# A nanobody against a Vibrio DUF3316 domain-containing protein

Target sequence: MKKALVILTTMSLSAGAFAAVNTAEKETTIATDAYQSQQQAYDAGFKLVDQLNQLPAEKLAQELNIFDAQIATESLKVTDAEVKVEPFAPKEGQIQYRALVDVDYQYTMRGGQS

Starting nanobody, numbered sequentially along the chain: QVQLQESGGGTVQPGGSLKLSCSAAPELISSIDRMGWFRQAPGQEREFVAGINLENGGTYYADSVKGRFTISRDNAMNAVYLQMNSVKAEDTAVYYCAAGSSLLLYEGEENYDYWGQGTQVTVSS

Modelled complex:
Amino acid sequence: MKKALVILTTMSLSAGAFAAVNTAEKETTIATDAYQSQQQAYDAGFKLVDQLNQLPAEKLAQELNIFDAQIATESLKVTDAEVKVEPFAPKEGQIQYRALVDVDYQYTMRGGQS
Amino acid sequence: QVQLQESGGGTVQPGGSLKLSCSAAPELISSIDRMGWFRQAPGQEREFVAGINLENGGTYYADSVKGRFTISRDNAMNAVYLQMNSVKAEDTAVYYCAAGSSLLLYEGEENYDYWGQGTQVTVSS
Repeated sequence: MKKALVILTTMSLSAGAFAAVNTAEKETTIATDAYQSQQQAYDAGFKLVDQLNQLPAEKLAQELNIFDAQIATESLKVTDAEVKVEPFAPKEGQIQYRALVDVDYQYTMRGGQS
Repeated sequence: QVQLQESGGGTVQPGGSLKLSCSAAPELISSIDRMGWFRQAPGQEREFVAGINLENGGTYYADSVKGRFTISRDNAMNAVYLQMNSVKAEDTAVYYCAAGSSLLLYEGEENYDYWGQGTQVTVSS
């Protein structure tokens, strides 16, 4: 599965207890398409957040590239999202904008394993 | 093997209507979450026209066609359609069907992994 642009995925794993069920908190960044204005990029970023918040957990896992069988996929949820807009120039004199959506999400591990 | 196949292109008068179809091969359907239409006029870059989320049927459009074009799907036939109404000379282009594997509503062609061969639409008086 290819994702647009981008892509720097930053993963942080919170250390869980040694209990049978551990909660992990993670973050990643998803980029929007490029636009000619900052307003268009912000609008696209917030639409992307709305799309993520409406996905069923299984489809959200797909979008976040989560395929670990040790994860209780049904527990996956977005806990926070922040939209940043960055300017960039694909060619000299051509400034464009994209939104970078920093997504925080949470899940639990399936029983007995972390 | 052809994975996406367009049909329905042709010549239409300004103000008229035309319907394009795109069928996806059955083996492709499990690999895609989104289908859409792009177009390319001579000497121009390929541009997004319309897209549809195959999970929930949500549709989205380029500003230049909003209100005139409608994308839809046939759940039974693995097909999407582009109904083009009130066509203008500037709609003349080769129209491409495209598909991608993200449920997010991208308009950039780099987010579409599968492409048809294109069908010509000519708006001529």

Every structure and every effect on binding described here was computed, not measured.

## CDR3 against the target's strand and helices

Trial 1 introduced Y106H into CDR3 of the starting nanobody, and predicted affinity fell sharply. Tyr106 had hydrogen-bonded to the backbone of target Ala31 and rested against target Thr32 and Asp33. The variant could not be placed reliably on the target. Histidine is shorter and lacks the hydroxyl, so it probably could not reproduce those contacts.

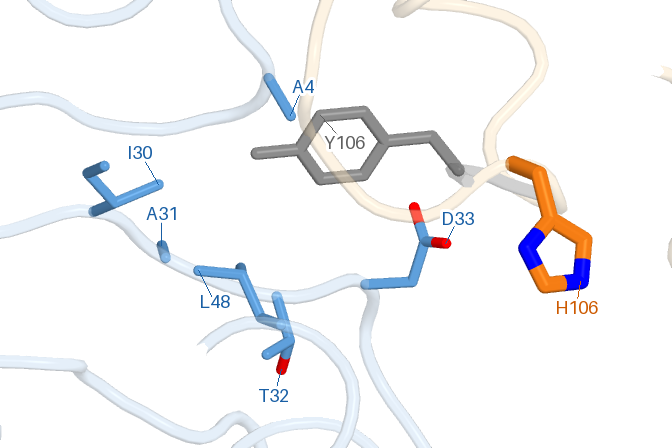
Y106H near target Ala31, Thr32 and Asp33, with the old side chain in gray, the new one in orange and target residues in blue. Dashes in these pictures mark polar contacts in a single prediction; some don't hold up in repeat predictions, and the text doesn't count them.

In trial 2, S101F was predicted to diminish binding greatly. Ser101 of CDR3 had only grazed target Gln62 and Glu63, yet with phenylalanine there no dependable complex emerged. Such light contact does not explain the loss, although a bulky ring may have disturbed the loop.

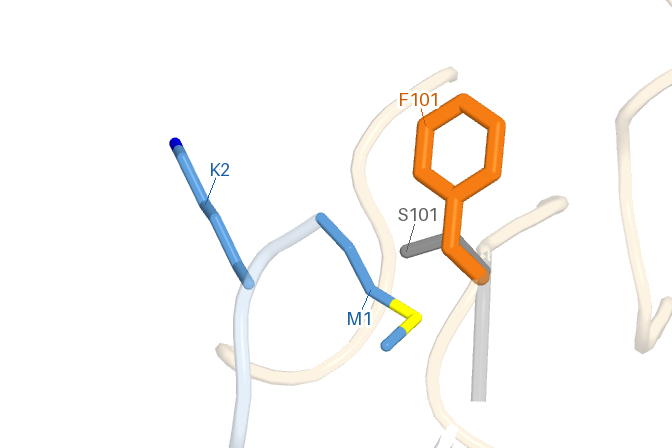
S101F with target Met1 and Lys2.

With L103F, in trial 3, predicted affinity rose. Leu103 had packed against target Leu55 and Lys59, its backbone hydrogen-bonding to Glu63. Phenylalanine kept these interactions and reached target Gln62, while the neighboring binder Leu104 gained contact with Glu63. The ring probably covered more of the nonpolar portions of these side chains. This variant became the working design.

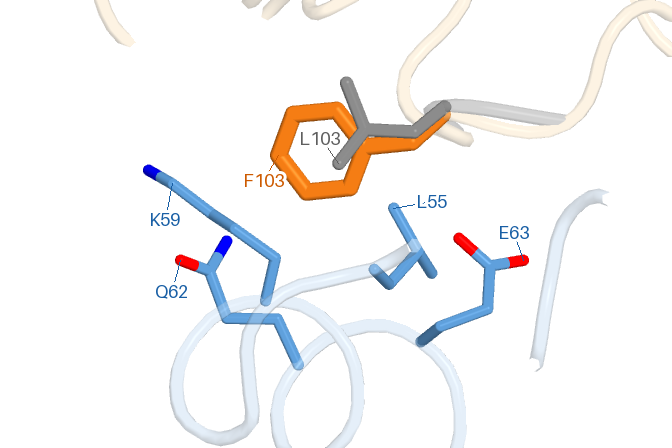
L103F with target Leu55, Lys59, Gln62 and Glu63.

Trial 4 tested L105S, and predicted affinity fell steeply. Leu105 had lain against the target's helical Gln51 and formed a backbone hydrogen bond to it. Serine could in principle keep that bond, yet the binding mode became uncertain, suggesting that the hydrophobic side chain helped hold the loop in place.

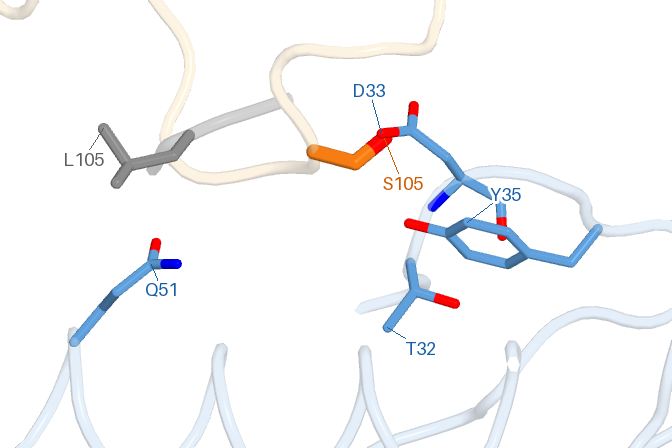
L105S with target Thr32, Asp33, Tyr35 and Gln51.

Trial 5 repeated Y106H, now alongside Phe103, and it was again predicted to diminish binding severely. Tyr106 had still been touching target Ala31, Thr32 and Asp33, and histidine again left no trustworthy model. Added packing elsewhere in CDR3 apparently could not compensate.

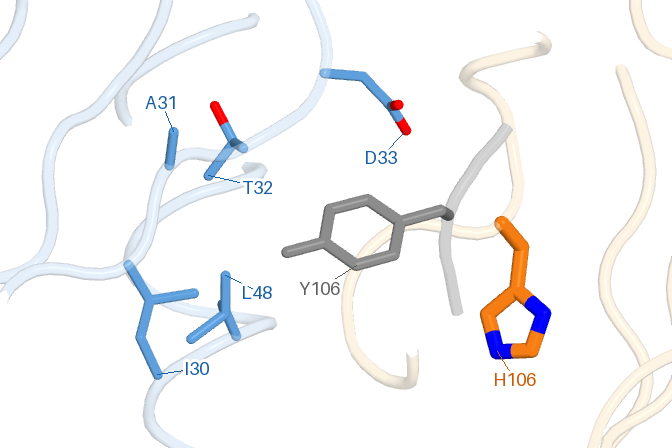
Y106H with target Ile30, Ala31, Thr32, Asp33 and Leu48.

## CDR1 and CDR2 beside the helical face

The CDR1 substitution D33N, in trial 6, was predicted to boost binding. In the starting complex, the binder's Asp33 had hydrogen-bonded to target Gln62 and sat near the like charge of Glu63, but in the working design it had no consistent contact. Asparagine merely brushed Gln62, so the benefit may have come from removing a negative charge near an acidic surface. Asn33 was carried forward.

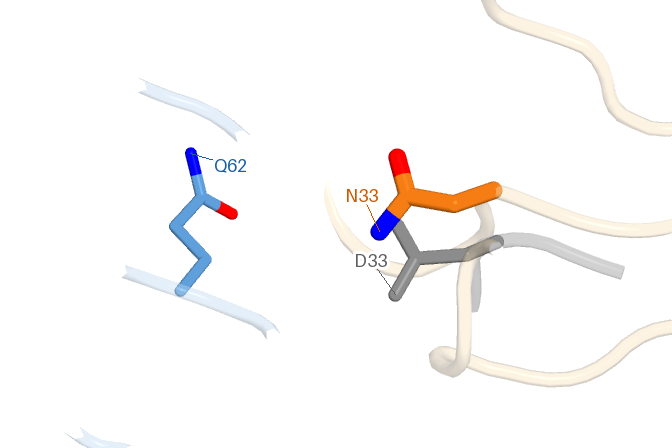
Binder substitution D33N with target Gln62.

Predicted affinity fell in trial 7, which placed E55V in CDR2. Glu55, originally salt-bridged to target Lys59, packed against that lysine in the working design. Valine made no lasting contact with the target, presumably because its short, branched side chain could not span the gap.

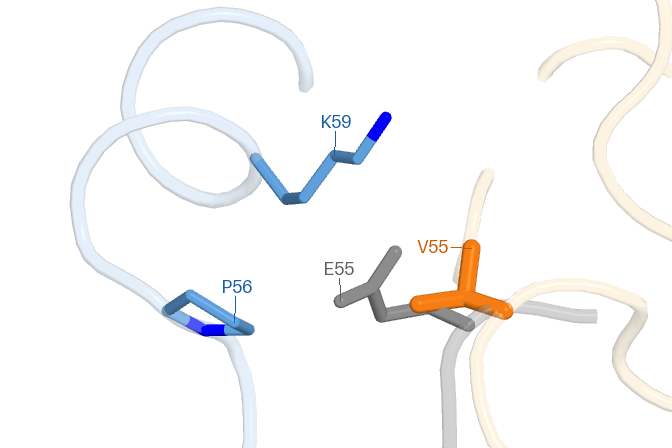
E55V with target Pro56 and Lys59.

## Backbone and side chains along CDR3

Trial 8 made the substitution G108Q, and predicted affinity fell a long way. The backbone of Gly108 had hydrogen-bonded to Asp33 in a target loop, whereas the glutamine variant had no well-defined placement. Glycine allows close approach and unusual backbone angles, and either may have been needed here.

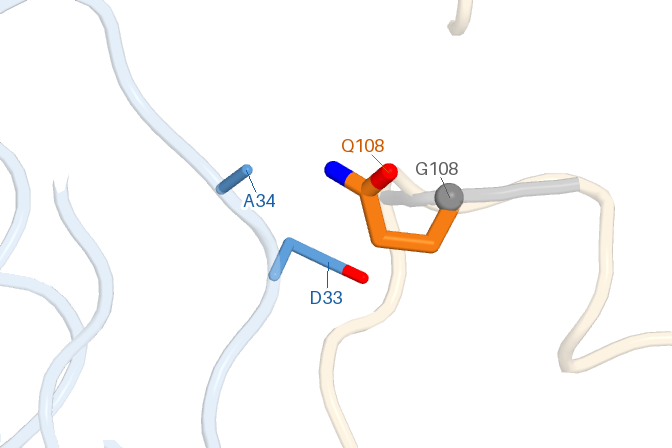
G108Q with target Asp33 and Ala34.

Trial 9 combined F103G, Y106K and E110N, which together were predicted to diminish binding drastically. No credible complex was obtained. The substitutions removed the ring packed on target Leu55, Lys59 and Gln62, as well as the tyrosine beside Ala31, Thr32 and Asp33. Neutralizing Glu110 might have eased repulsion from target Asp33, but the individual effects could not be separated.

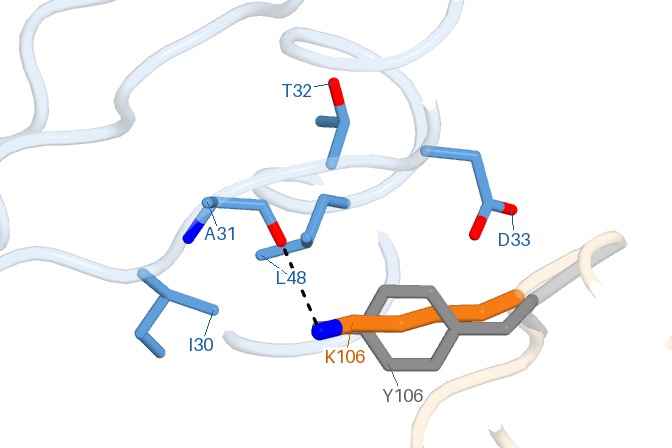
Y106K with target Ile30, Ala31, Thr32, Asp33 and Leu48.

In trial 10, S102N brought a large fall in predicted affinity. Ser102 had hydrogen-bonded to target Glu63. Asparagine can also donate hydrogen bonds, but the variant could not be positioned with confidence, which suggested that the site depended on serine's small size or hydroxyl geometry.

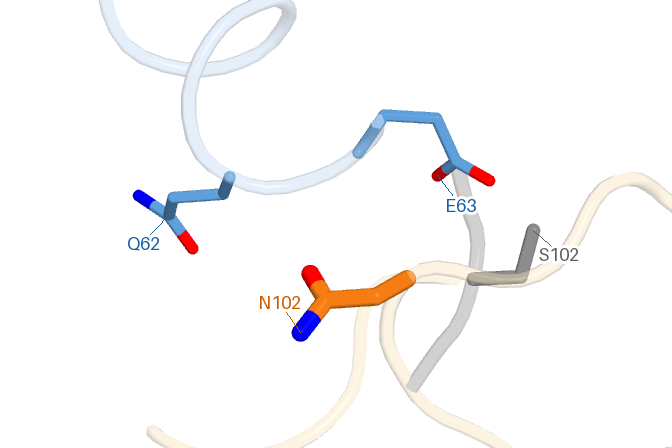
S102N with target Gln62 and Glu63.

Trial 11 tried S102D, which was likewise predicted to diminish binding greatly. Aspartate replaced the hydrogen-bond donor facing target Glu63 with a like charge, and the complex was again unresolved. Repulsion may have contributed, but neutral asparagine had also fared badly, so charge was unlikely to be the whole cause.

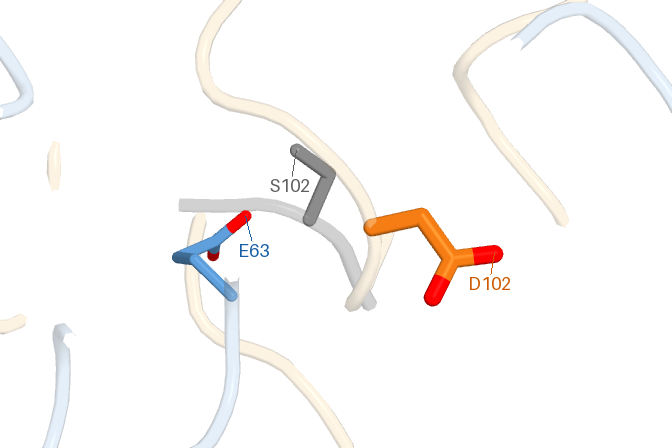
S102D with target Glu63.

F103M, in trial 12, left predicted affinity essentially unchanged. Methionine preserved the packing on target Leu55, Lys59 and Gln62 and the backbone bond to Glu63, and it also leaned against Glu63. A long, flexible hydrophobic side chain thus seemed to serve as well as a ring. The working design kept Phe103.

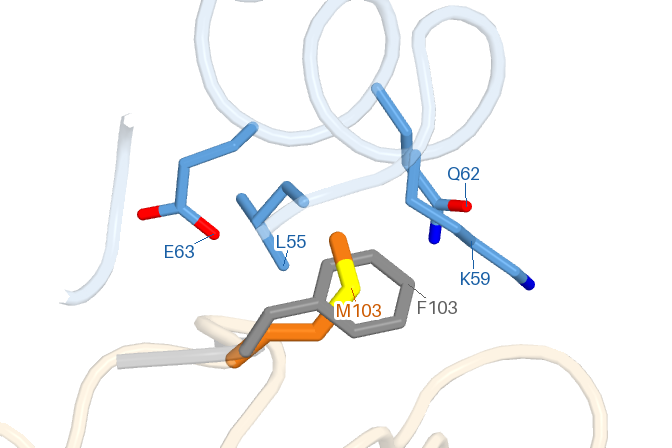
F103M with target Leu55, Lys59, Gln62 and Glu63.

## The helical face and the loop around target Asp33

Trial 13 introduced E55W in CDR2, and predicted affinity rose. Where glutamate had touched only target Lys59, tryptophan spread across Leu55, Pro56 and Lys59. Its broad indole ring suited this largely nonpolar patch, and the contrast with valine suggested that reach mattered as well as hydrophobicity. Trp55 joined the working design.

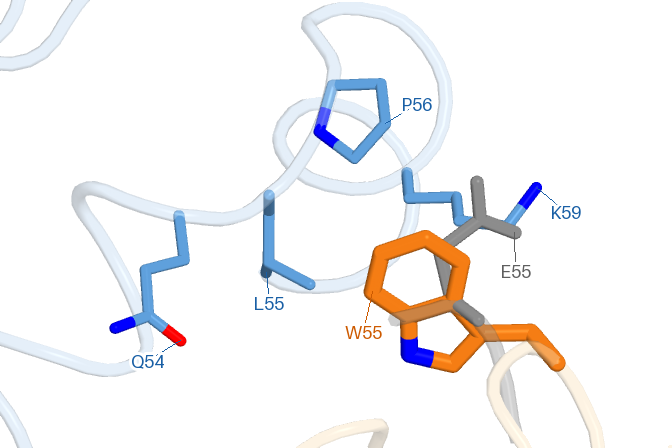
Binder substitution E55W with target Gln54, Leu55, Pro56 and Lys59.

When trial 14 revisited S102N in this background, predicted affinity again fell sharply. Replacing the serine bonded to target Glu63 once more left the binding mode in doubt, even with the wider CDR2 contact available.

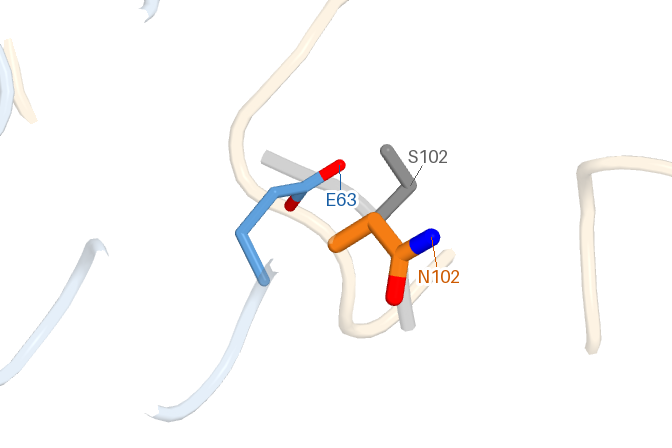
S102N with target Glu63.

In trial 15, F103W was predicted to diminish binding. Tryptophan retained the packing on target Leu55, Lys59 and Gln62 and the backbone bond to Glu63, and even added a hydrogen bond to Gln62. The contacts therefore did not account for the result. The larger ring may simply have fitted less comfortably than phenylalanine.

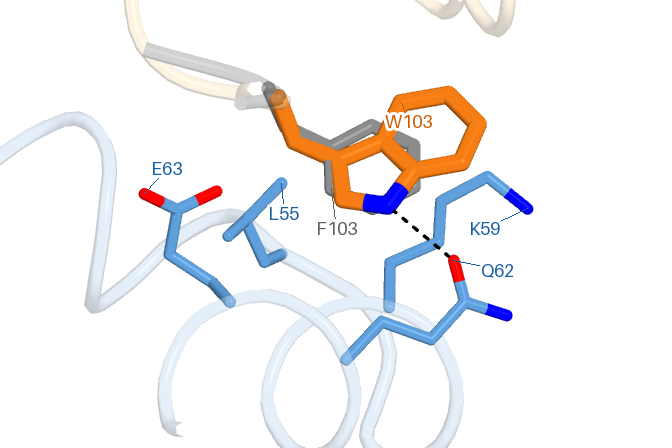
F103W with target Leu55, Lys59, Gln62 and Glu63.

Trial 16 made R34A in CDR1, G58N in CDR2 and N111R in CDR3, and together they were predicted to boost binding. Binder position 34 had no persistent contact before or after, whereas Asn58 gained a hydrogen bond to target Gln54. Asn111 had hydrogen-bonded to target Asp33. Arginine, longer and positively charged, formed a salt bridge there and bonded to the backbone of Ala31 and Thr32, while binder Tyr106 lost its contacts with those two residues. No single substitution could be credited, and all three were carried forward.

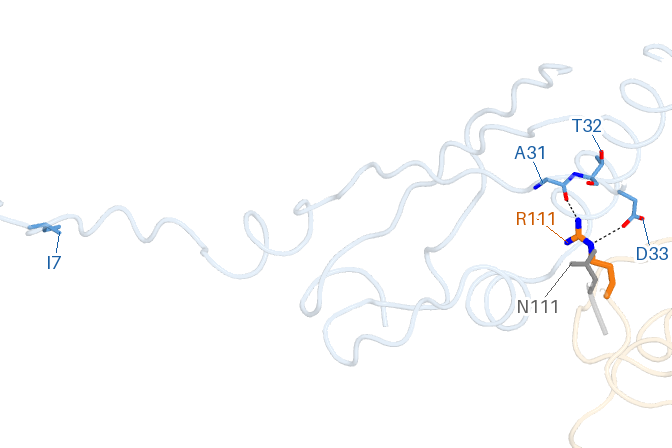
N111R with target Ile7, Ala31, Thr32 and Asp33.

With R111V, in trial 17, predicted affinity fell steeply. Valine, short and uncharged, gave up the salt bridge to target Asp33 and the bonds to Ala31 and Thr32, and binder Tyr106 also slipped off Asp33. Arg111 therefore appeared to anchor this side of the interface, although the comparison did not show how much it had gained over asparagine.

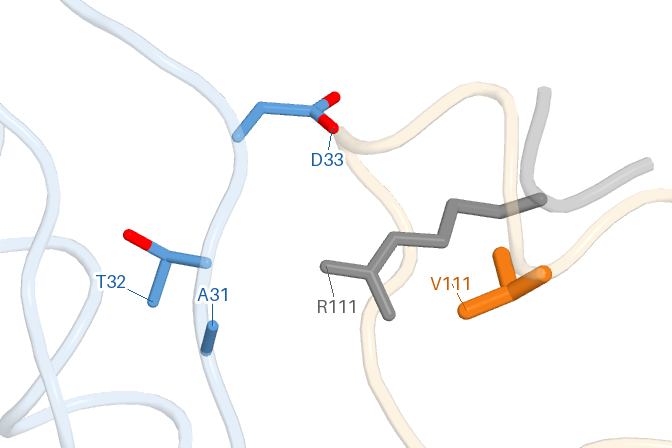
R111V with target Ala31, Thr32 and Asp33.

Trial 18 placed G100S in CDR3, and predicted affinity rose. Neither glycine nor serine made a stable contact with the target, so the contacts offered no explanation. Serine may have restricted the loop to a more favorable shape. The substitution was kept.

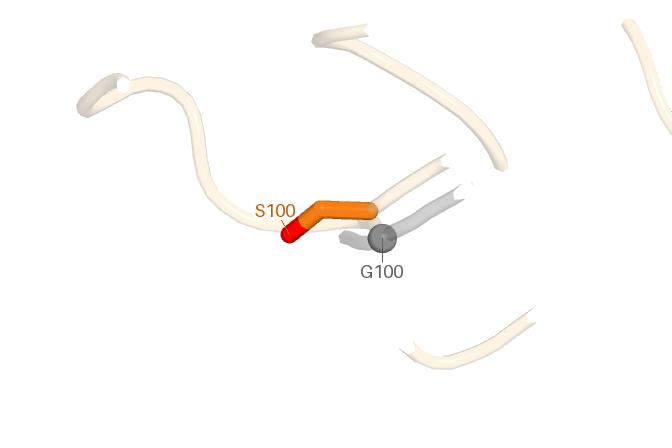
G100S, with no target residue close enough to be drawn.

## The interface as a whole

The best design carried D33N, R34A, E55W, G58N, G100S, L103F and N111R. Its predicted affinity was far higher than that of the starting nanobody, and its interface was modelled with confidence.

Final sequence: QVQLQESGGGTVQPGGSLKLSCSAAPELISSINAMGWFRQAPGQEREFVAGINLWNGNTYYADSVKGRFTISRDNAMNAVYLQMNSVKAEDTAVYYCAASSSFLLYEGEERYDYWGQGTQVTVSS

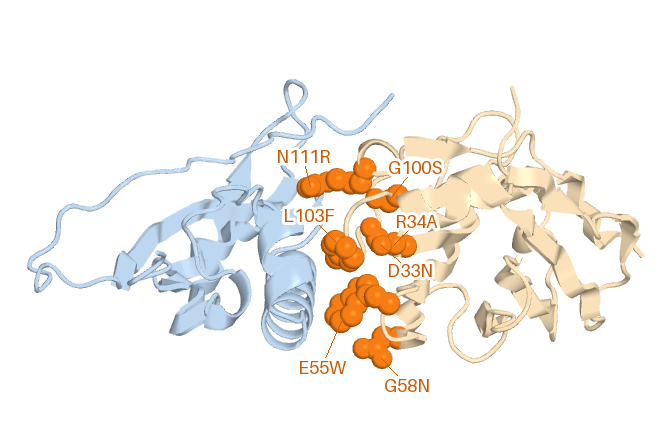
The final complex, with the target in pale blue, the binder in pale orange and side chains that differ from the start as orange spheres.

Against the target's helical face, the predictions favored hydrophobic side chains of suitable reach. Phenylalanine or methionine at binder position 103 covered target Leu55, Lys59 and Gln62, and Trp55 covered target Gln54, Leu55, Pro56 and Lys59. Leu104, never varied, packed on target Leu48, Gln51, Leu52 and Glu63. Polar contacts bordered this patch: small Ser102 bonded to target Glu63, the backbone of Leu105 to Gln51, and the untested CDR2 residues Asn53 and Asn56 to Gln51 and Gln54. The bond from Asn58 did not persist in the final model.

Around target Asp33, the predictions favored a long, positive side chain at binder position 111, tyrosine at 106 and glycine at 108. Arg111 supplied the salt bridge and a bond to the backbone of target Ala31, Tyr106 packed on target Asp33 and Leu48, and the backbones of Glu107 and Gly108 bonded to that same aspartate. At the margins, neutral Asn33 and Ser100 were preferred in the binder.

The predictions disfavored enlarging binder positions 101, 102 and 108, shortening the side chains at 55, 105, 106 and 111, and increasing the bulk at 103 to that of tryptophan.